The target is a quercetin dioxygenase-like cupin family protein from Mucilaginibacter.

Target sequence: MDNKVFNQFADIETREMTPGYFSRIIHTPGNTINFLEVKAGAVSPMHQHINHQCAFVIEGQFELTVDGVSQILDTGTYAIIPPNVIHGGRAITDCKLVDIFDPVREDFKF

Starting antibody Fv, numbered sequentially along each chain: VH: QVQLVQSGAEVKKPGASVKVSCKAFGYTFTSYGMHWVRQAPGQGLEWVGWIDPYEGETNYAQKFQGRVTMTRDTSISTAYMELSRLRSDDTAVYYCARPYSPFSSGLIWGQGTMVTVSS VL: DIQMTQSPSSVSASVGDRVTIACRASESITGALNWYQQRPGKAPQLLIYAADYLASGVPSRFSGSGSGTDFTLTINSLQPEDFATYYCQQNYYSPLTFGGGTKLEIK

Folding the sequences together gives this model.
Amino acid sequence: MDNKVFNQFADIETREMTPGYFSRIIHTPGNTINFLEVKAGAVSPMHQHINHQCAFVIEGQFELTVDGVSQILDTGTYAIIPPNVIHGGRAITDCKLVDIFDPVREDFKF
Amino acid sequence: QVQLVQSGAEVKKPGASVKVSCKAFGYTFTSYGMHWVRQAPGQGLEWVGWIDPYEGETNYAQKFQGRVTMTRDTSISTAYMELSRLRSDDTAVYYCARPYSPFSSGLIWGQGTMVTVSS
Amino acid sequence: DIQMTQSPSSVSASVGDRVTIACRASESITGALNWYQQRPGKAPQLLIYAADYLASGVPSRFSGSGSGTDFTLTINSLQPEDFATYYCQQNYYSPLTFGGGTKLEIK
């Protein structure tokens, strides 16, 4: 079952990872993909991790802070966050985000 | 249960080196950075530096550059901090610490290792 | 480096009192502030992260507030076990820095 090729997005359990951040998470052997729905105004606390991260804004406006530098990311933009760089953010509108991590986020295996 | 267990107290003379170990339990060791923080007797907390146990990258506070080396052995889930050319003002409790959760910047601490430097 | 200034350096209070402890950052850290309790002879323990999020298992009488440069830790209805030193710490920018501590003494 865990190695099924064809899958339904709706079958992935939604988890509230921090207030206002709702995730559906997929793991491959090499990476973790986090599909996020974020409520307007919700804050992602400043944090860091060993994983390289690509953060994509699929819908909405998200204010991302990386190493003390803030930028508003609109629909269709993305950021590449190197390993161990402090980052966090705040949704300006309701957002749909996709985060891709390399290597796998073992701390996201529930 | 997440737990960080440190090596025992050390007594050293000025000019010597000390190596403190921190063994991780209850989580994937390479998934979280490891910080080192010290506290001299009756004093506040001072950040020494940090190691990425996945790739071994380190970052040291400027005060300790050239005297501190942080390493890890992933096969036994253990981080190390070595401080060289010890002086009496290096007398402190040395703590290892890791991030509390995936979205929290706060720290979970080991029990501490007392290092006493005296002639 | 971001300098963290705590006040007061010590406070005496009675069981049941409300106590506030202030922490000021030398520049804006947004909400990247943590609070720790350290009982004598023990390692620090996380109370509050991201300015106002209560860590798991921490009693609800503890709360945090603030953003930017000015932050407070509040203990409502002080209990005997709250005798400790309290530290603030920023994680907005490396190196991580701590306040000088506030020693809370129960009368």
């Amino acid at each position: 079952m865990d190695n099924k090729v064809f899958n339904q997005f709706a079958d992935i359990e939604t988890r509230e990872m921090t207030p206002g951040y709702f995730s559906r998470i997929i793991h491959t052997p090499g990476n973790t993909i986090n599909f996020l729905e974020v409520k307007a105004g919700a804050v992602s606390p400043m944090h860091q991790h060993i994983n390289h991260q690509c953060a994509f804004v699929i819908e909405g406006q998200f204010e991302l802070t990386v190493d003390g530098v803030s930028q508003i990311l609109d629909t269709g933009t993305y950021a590449i966050i190197p390993p161990n760089v402090i980052h966090g953010g705040r949704a300006i509108t309701d957002c749909k985000l996709v985060d891709i991590f390399d290597p796998v986020r073992e701390d996201f295996k529930f | 249960q997440v737990q960080l267990v440190q090596s025992g107290a050390e007594v050293k003379k000025p000019g010597a080196s000390v190596k403190v170990s921190c063994k991780a339990f209850g989580y994937t060791f390479t998934s979280y950075g490891m910080h080192w923080v010290r506290q001299a007797p009756g004093q506040g907390l001072e950040w020494v530096g940090w190691i990425d146990p996945y790739e071994g990258e380190t970052n040291y506070a400027q005060k300790f550059q050239g005297r501190v080396t942080m390493t890890r052995d992933t096969s036994i889930s253990t981080a190390y901090m070595e401080l060289s050319r010890l002086r009496s003002d290096d007398t402190a409790v040395y703590y290892c610490a890791r991030p509390y959760s995936p979205f929290s910047s706060g720290l979970i601490w080991g029990q501490g290792t007392m290092v006493t430097v005296s002639s | 480096d971001i300098q963290m200034t705590q006040s007061p350096s010590s406070v005496s209070a009675s069981v049941g009192d409300r106590v506030t402890i202030a922490c000021r950052a030398s520049e804006s850290i947004t909400g990247a502030l943590n609070w720790y309790q350290q009982r004598p002879g023990k390692a620090p323990q996380l109370l509050i992260y991201a300015a106002d999020y209560l860590a798991s298992g921490v009693p609800s009488r503890f709360s945090g507030s603030g953003s930017g440069t000015d932050f407070t830790l509040t203990i409502n209805s002080l209990q005997p076990e709250d005798f400790a030193t309290y530290y603030c710490q920023q994680n907005y920018y490396s190196p991580l820095t701590f306040g000088g501590g506030t020693k809370l003494e129960i009368k």

Every structure and binding effect described here is computed, with nothing measured.

Heavy Ser31Tyr ranks far below the starting design, which stays as the baseline. This CDR-H1 serine only grazes target Ile50 and Glu106. A tyrosine ring may be too bulky there, but the mutant has no reliable modelled complex to confirm that.

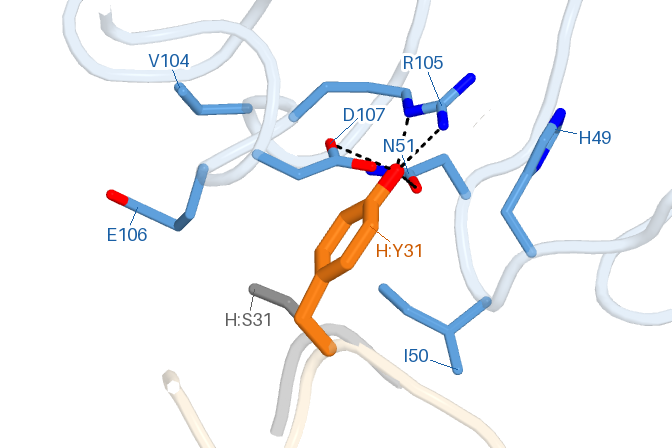
Heavy Ser31Tyr near target Ile50, Glu106 and Asp107, with the old side chain in gray, the new one in orange and target residues in blue. Only one of the repeated predictions is pictured each time, with dashes for its possible hydrogen bonds; the discussion ignores those that don't recur across predictions.

Heavy Asp52Trp + light Tyr53Ile is predicted to be very harmful. Heavy Asp52 in CDR-H2 rests against target Ile50 and Asn84 and hydrogen-bonds to the latter, while light Tyr53 in CDR-L2 lies on target Pro19. Replacing a small hydrogen-bond acceptor with a large indole is a plausible cause, though the mutant's placement is uncertain and either swap could be responsible.

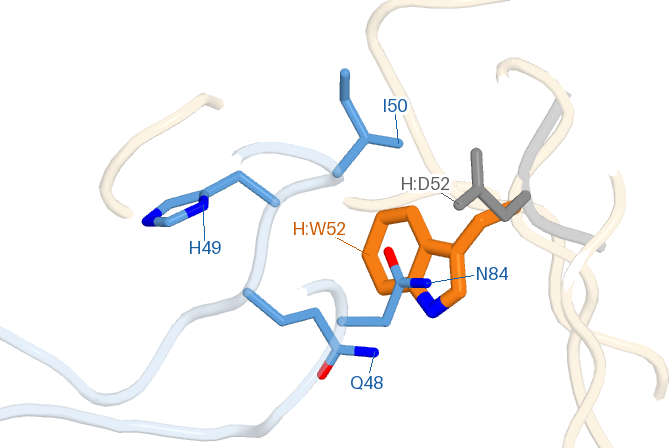
Heavy Asp52Trp beside target Gln48, Ile50 and Asn84.

Light Tyr92His is expected to hurt. The CDR-L3 tyrosine covers target Met46, Thr65 and Gly68 and hydrogen-bonds to the Gly68 backbone. The model cannot settle where the histidine goes, but a smaller, more polar ring is probably a poorer partner for the methionine.

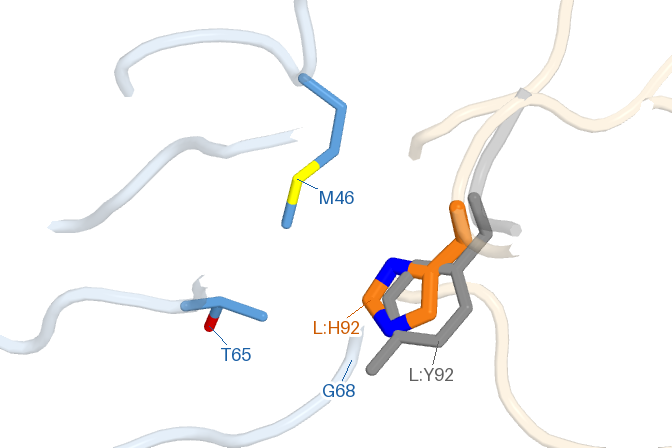
Light Tyr92His with target Met46, Thr65 and Gly68.

Heavy Phe103Leu is predicted to be harmless, ranking about level with the baseline. In CDR-H3, the phenylalanine contacts target Met17 and Phe108. Leucine keeps target Met17 and trades Phe108 for Thr18 and His47, which suggests that a hydrophobic side chain can serve here without being aromatic. With no clear gain, the phenylalanine stays.

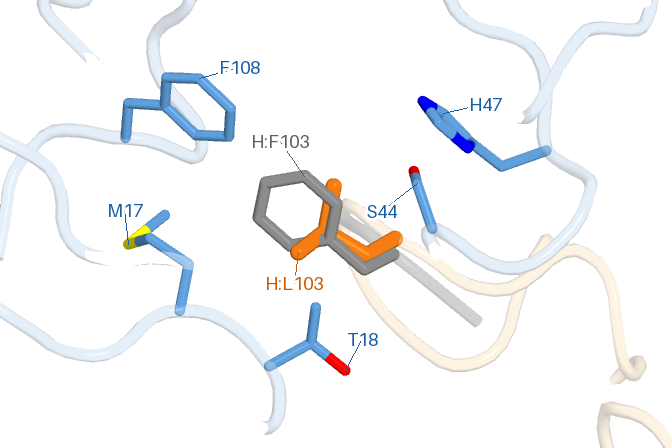
Heavy Phe103Leu among target Met17, Thr18, His47 and Phe108.

With heavy Pro102Val, the antibody is less likely to bind, by the model. The proline sits against target Asp107 and Phe108, and no dependable contacts emerge for valine. Since the two are similar in size, the loss may come from releasing proline's restraint on the CDR-H3 backbone.

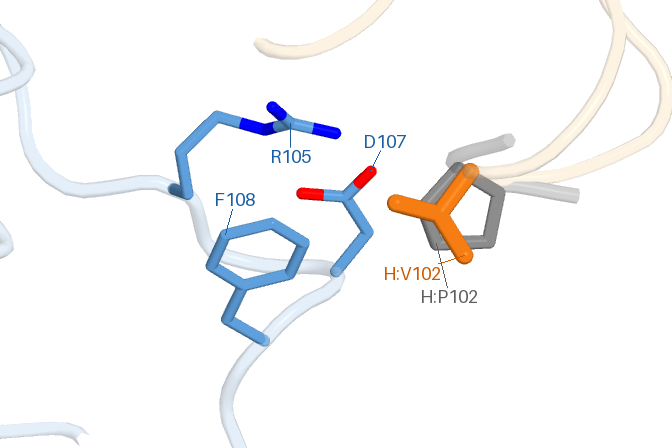
Heavy Pro102Val next to target Arg105, Asp107 and Phe108.

Light Gly31Asp + light Tyr92Phe ranks higher, and both swaps enter the baseline. In CDR-L1, the aspartate brushes target Val43, where glycine has no consistent contact. The phenylalanine still covers target Met46, Thr65 and Gly68 but gives up the backbone hydrogen bond. The ring therefore seems to matter more than the hydroxyl, although the gain cannot be assigned to either swap.

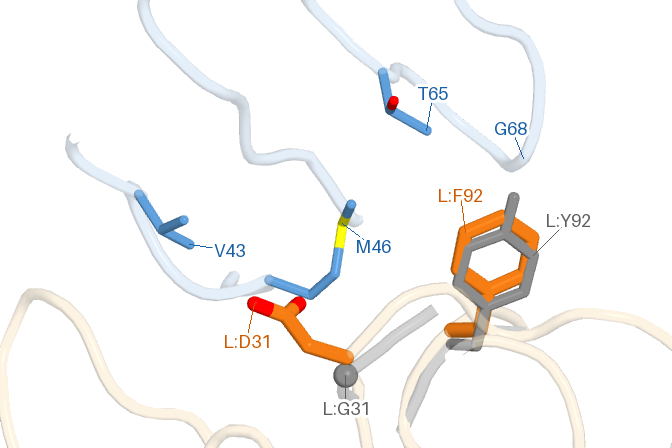
Light Gly31Asp + light Tyr92Phe with target Val43, Met46, Thr65 and Gly68.

Light Asp31Pro ranks lower than this new baseline, so the aspartate stays. The faint contact with target Val43 disappears. That is little to lose, so proline may also distort CDR-L1, or the missing charge may matter.

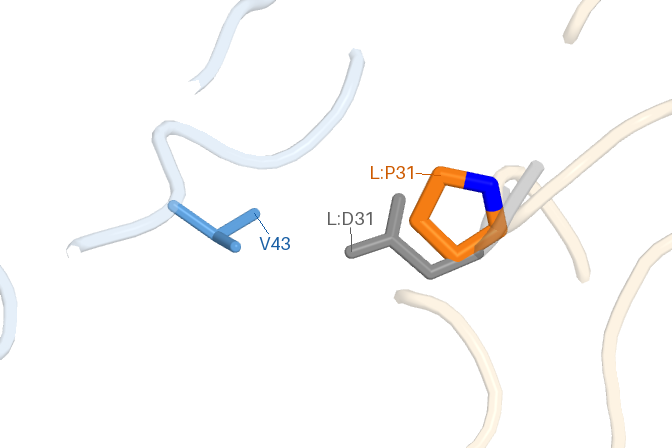
Light Asp31Pro near target Val43.

Heavy Ser31Lys + heavy Ser105Thr is expected to hurt badly. Both serines skim the target: heavy Ser31 at Ile50, Glu106 and Asp107, and heavy Ser105, in CDR-H3, at Met46, His47 and Gln48. Lysine looks attractive beside two acidic residues, yet the model finds no convincing arrangement for the pair. Added bulk at either site could be the problem.

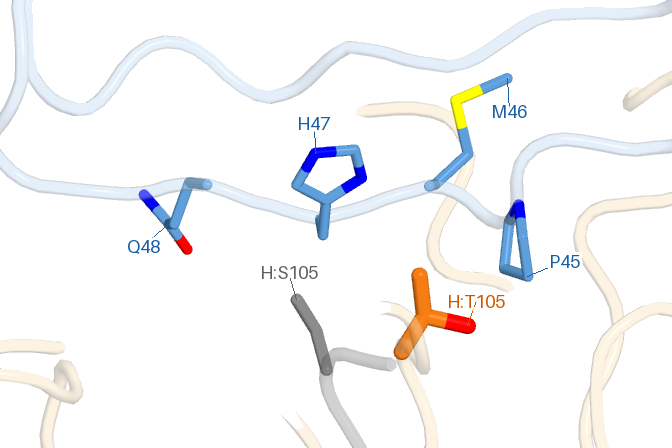
Heavy Ser105Thr alongside target Met46, His47 and Gln48.

Light Tyr93Gly is predicted to be harmful. This CDR-L3 tyrosine makes glancing contact with target Asp67 and Ile86, and glycine retains only the touch on Ile86. Glycine may also loosen the loop that positions the neighbouring light Phe92.

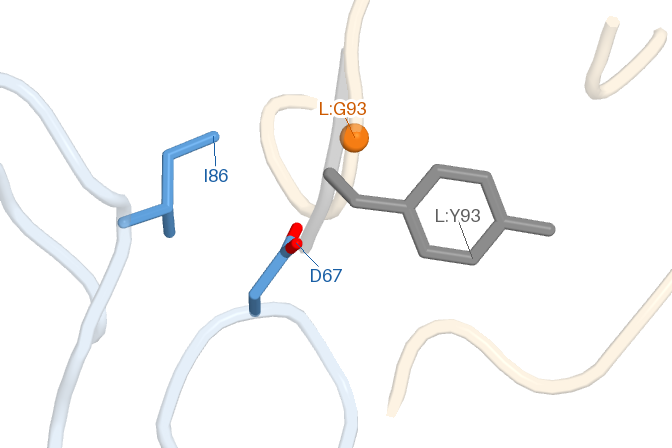
Light Tyr93Gly with target Asp67 and Ile86.

Heavy Ser31Tyr + heavy Glu55Gly ranks lower. In place of serine's faint contacts, the tyrosine settles against target Glu106, but heavy Thr28 loses its own contact with that residue. Heavy position 55 in CDR-H2 has no steady target partner before or after. The tyrosine seems merely to displace an existing interaction, though the glycine could contribute through loop flexibility.

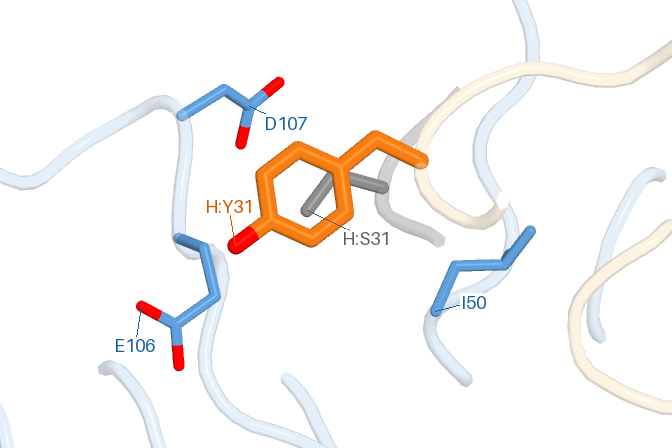
Heavy Ser31Tyr beside target Ile50, Glu106 and Asp107.

Heavy Thr28Tyr + heavy Trp50Leu ranks about the same and is not carried forward. Heavy position 28 in CDR-H1 still meets target Glu106, and heavy position 50 in CDR-H2 still meets target Asn84. Heavy Ser105 also gains a hydrogen bond to the backbone of target Gln48. Both swapped sites look tolerant, unless opposite effects are cancelling.

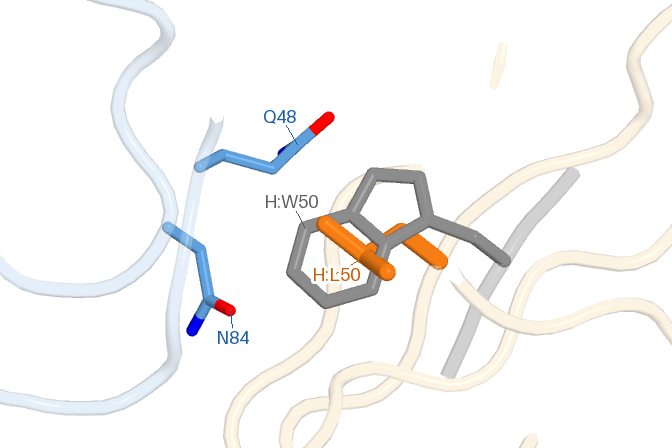
Heavy Trp50Leu near target Gln48 and Asn84.

Heavy Thr30Leu + light Ala32Tyr makes binding much less likely, by the model. Heavy Thr30 in CDR-H1 just reaches target Ile50, while light Ala32 in CDR-L1 sits directly against target Met46. A tyrosine may not fit where a methyl group already meets the target. With no trustworthy structure for the mutant, however, the leucine cannot be cleared.

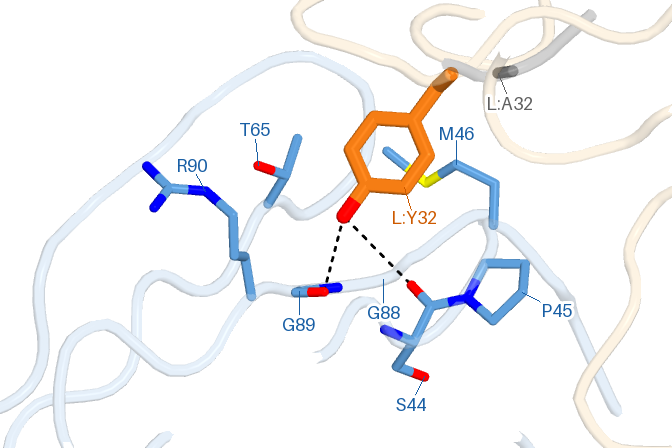
Light Ala32Tyr with target Pro45, Met46, Thr65 and Arg90.

Heavy Thr28Ile + light Phe92Thr ranks far lower. In the baseline, heavy Thr28 contacts target Glu106 and light Phe92 spans target Met46, Thr65 and Gly68; the mutant's contacts are unresolved. Losing the ring is the likelier cause, since histidine also does poorly at light 92 and heavy 28 appears to accept tyrosine, but the pair does not isolate it.

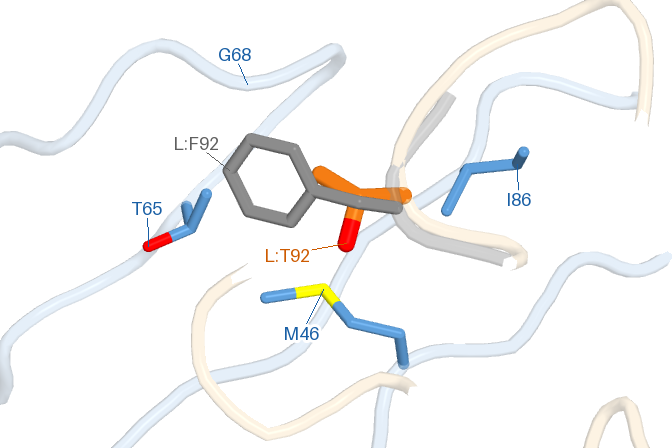
Light Phe92Thr among target Met46, Thr65, Gly68 and Ile86.

Light Thr30Ser + light Tyr53Arg is predicted to be helpful and becomes the baseline. The CDR-L1 swap drops a marginal contact with target Met46. In CDR-L2, tyrosine's contact with target Pro19 gives way to an arginine that lies along target Pro45 and hydrogen-bonds to Thr18 and the Val43 backbone. A long side chain tipped with hydrogen-bond donors suits those acceptors and plausibly explains the gain, although it is not tested alone.

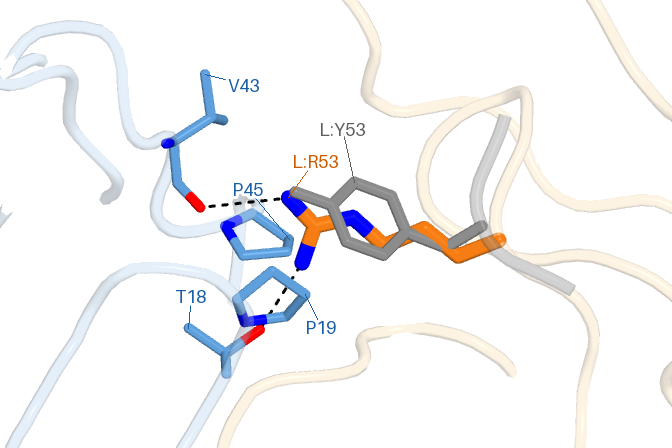
Light Tyr53Arg with target Thr18, Pro19, Val43 and Pro45.

Heavy Tyr100Ser ranks higher and is kept. Neither residue has a lasting contact with the target, so the contacts do not explain this result. An indirect effect on the shape of CDR-H3 is possible.

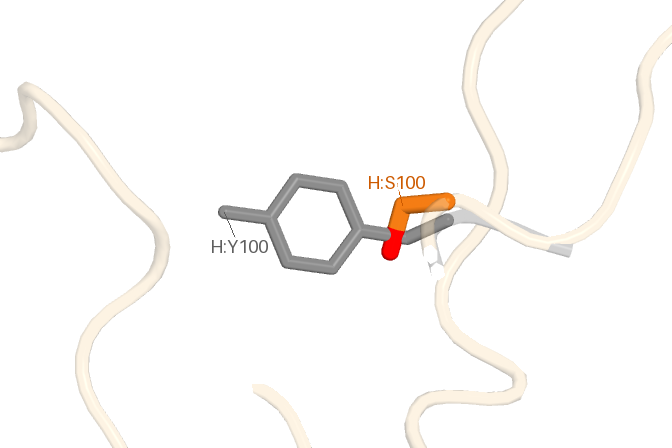
Heavy Tyr100Ser, with no target residue close enough to draw.

Heavy Gly33Leu is expected to help and joins the baseline. The CDR-H1 glycine only grazes target Ile50, whereas leucine rests against target Gln48. It probably fills spare room along the glutamine side chain that glycine cannot reach.

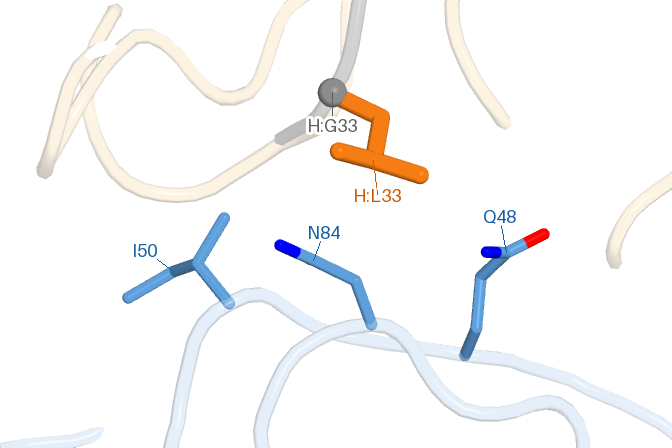
Heavy Gly33Leu near target Gln48, Ile50 and Asn84.

The best design overall carries heavy Gly33Leu + heavy Tyr100Ser + light Thr30Ser + light Gly31Asp + light Tyr53Arg + light Tyr92Phe. It ranks far higher than the start, and its interface is predicted with confidence.

Final sequence: VH: QVQLVQSGAEVKKPGASVKVSCKAFGYTFTSYLMHWVRQAPGQGLEWVGWIDPYEGETNYAQKFQGRVTMTRDTSISTAYMELSRLRSDDTAVYYCARPSSPFSSGLIWGQGTMVTVSS VL: DIQMTQSPSSVSASVGDRVTIACRASESISDALNWYQQRPGKAPQLLIYAADRLASGVPSRFSGSGSGTDFTLTINSLQPEDFATYYCQQNFYSPLTFGGGTKLEIK

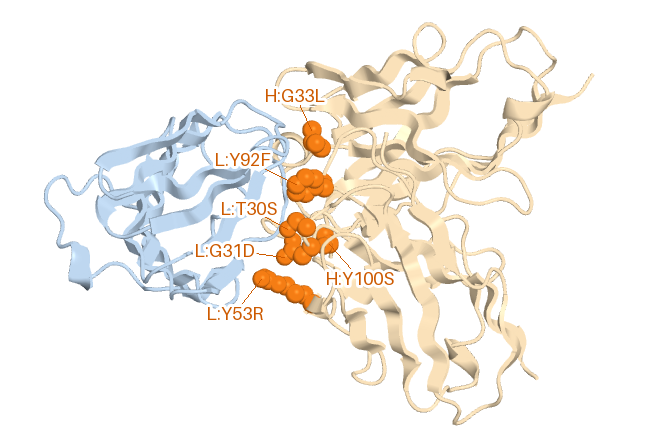
The whole final complex, with the target in pale blue, the binder in pale orange and side chains that differ from the start as orange spheres.

On the light chain, the predictions favor a close fit around target Pro45 and Met46. That means a phenyl ring at light 92 over target Met46, Thr65 and Gly68, and a long hydrogen-bond donor, arginine, at light 53 for target Thr18 and the Val43 backbone. The small light Ala32 and Ala50 sit against target Met46 and Pro45 respectively, while light Asn91 and heavy Ser105 hydrogen-bond to the target Met46 backbone.

On the heavy chain, they favor leucine at 33 against target Gln48, serine over tyrosine at 100, proline at 102 against target Asp107 and Phe108, and a hydrophobic phenylalanine or leucine at 103 on target Met17. Heavy Asp52 and Glu57 supply hydrogen bonds to target Asn84, and heavy Tyr54 covers target Ile50 and Pro103.

The predictions argue against large residues at heavy 31, smaller polar ones at light 92, proline at light 31 and glycine at light 93. Extra bulk at heavy 30, 52 and 105 or light 32 also looks risky, though that evidence comes only from paired swaps.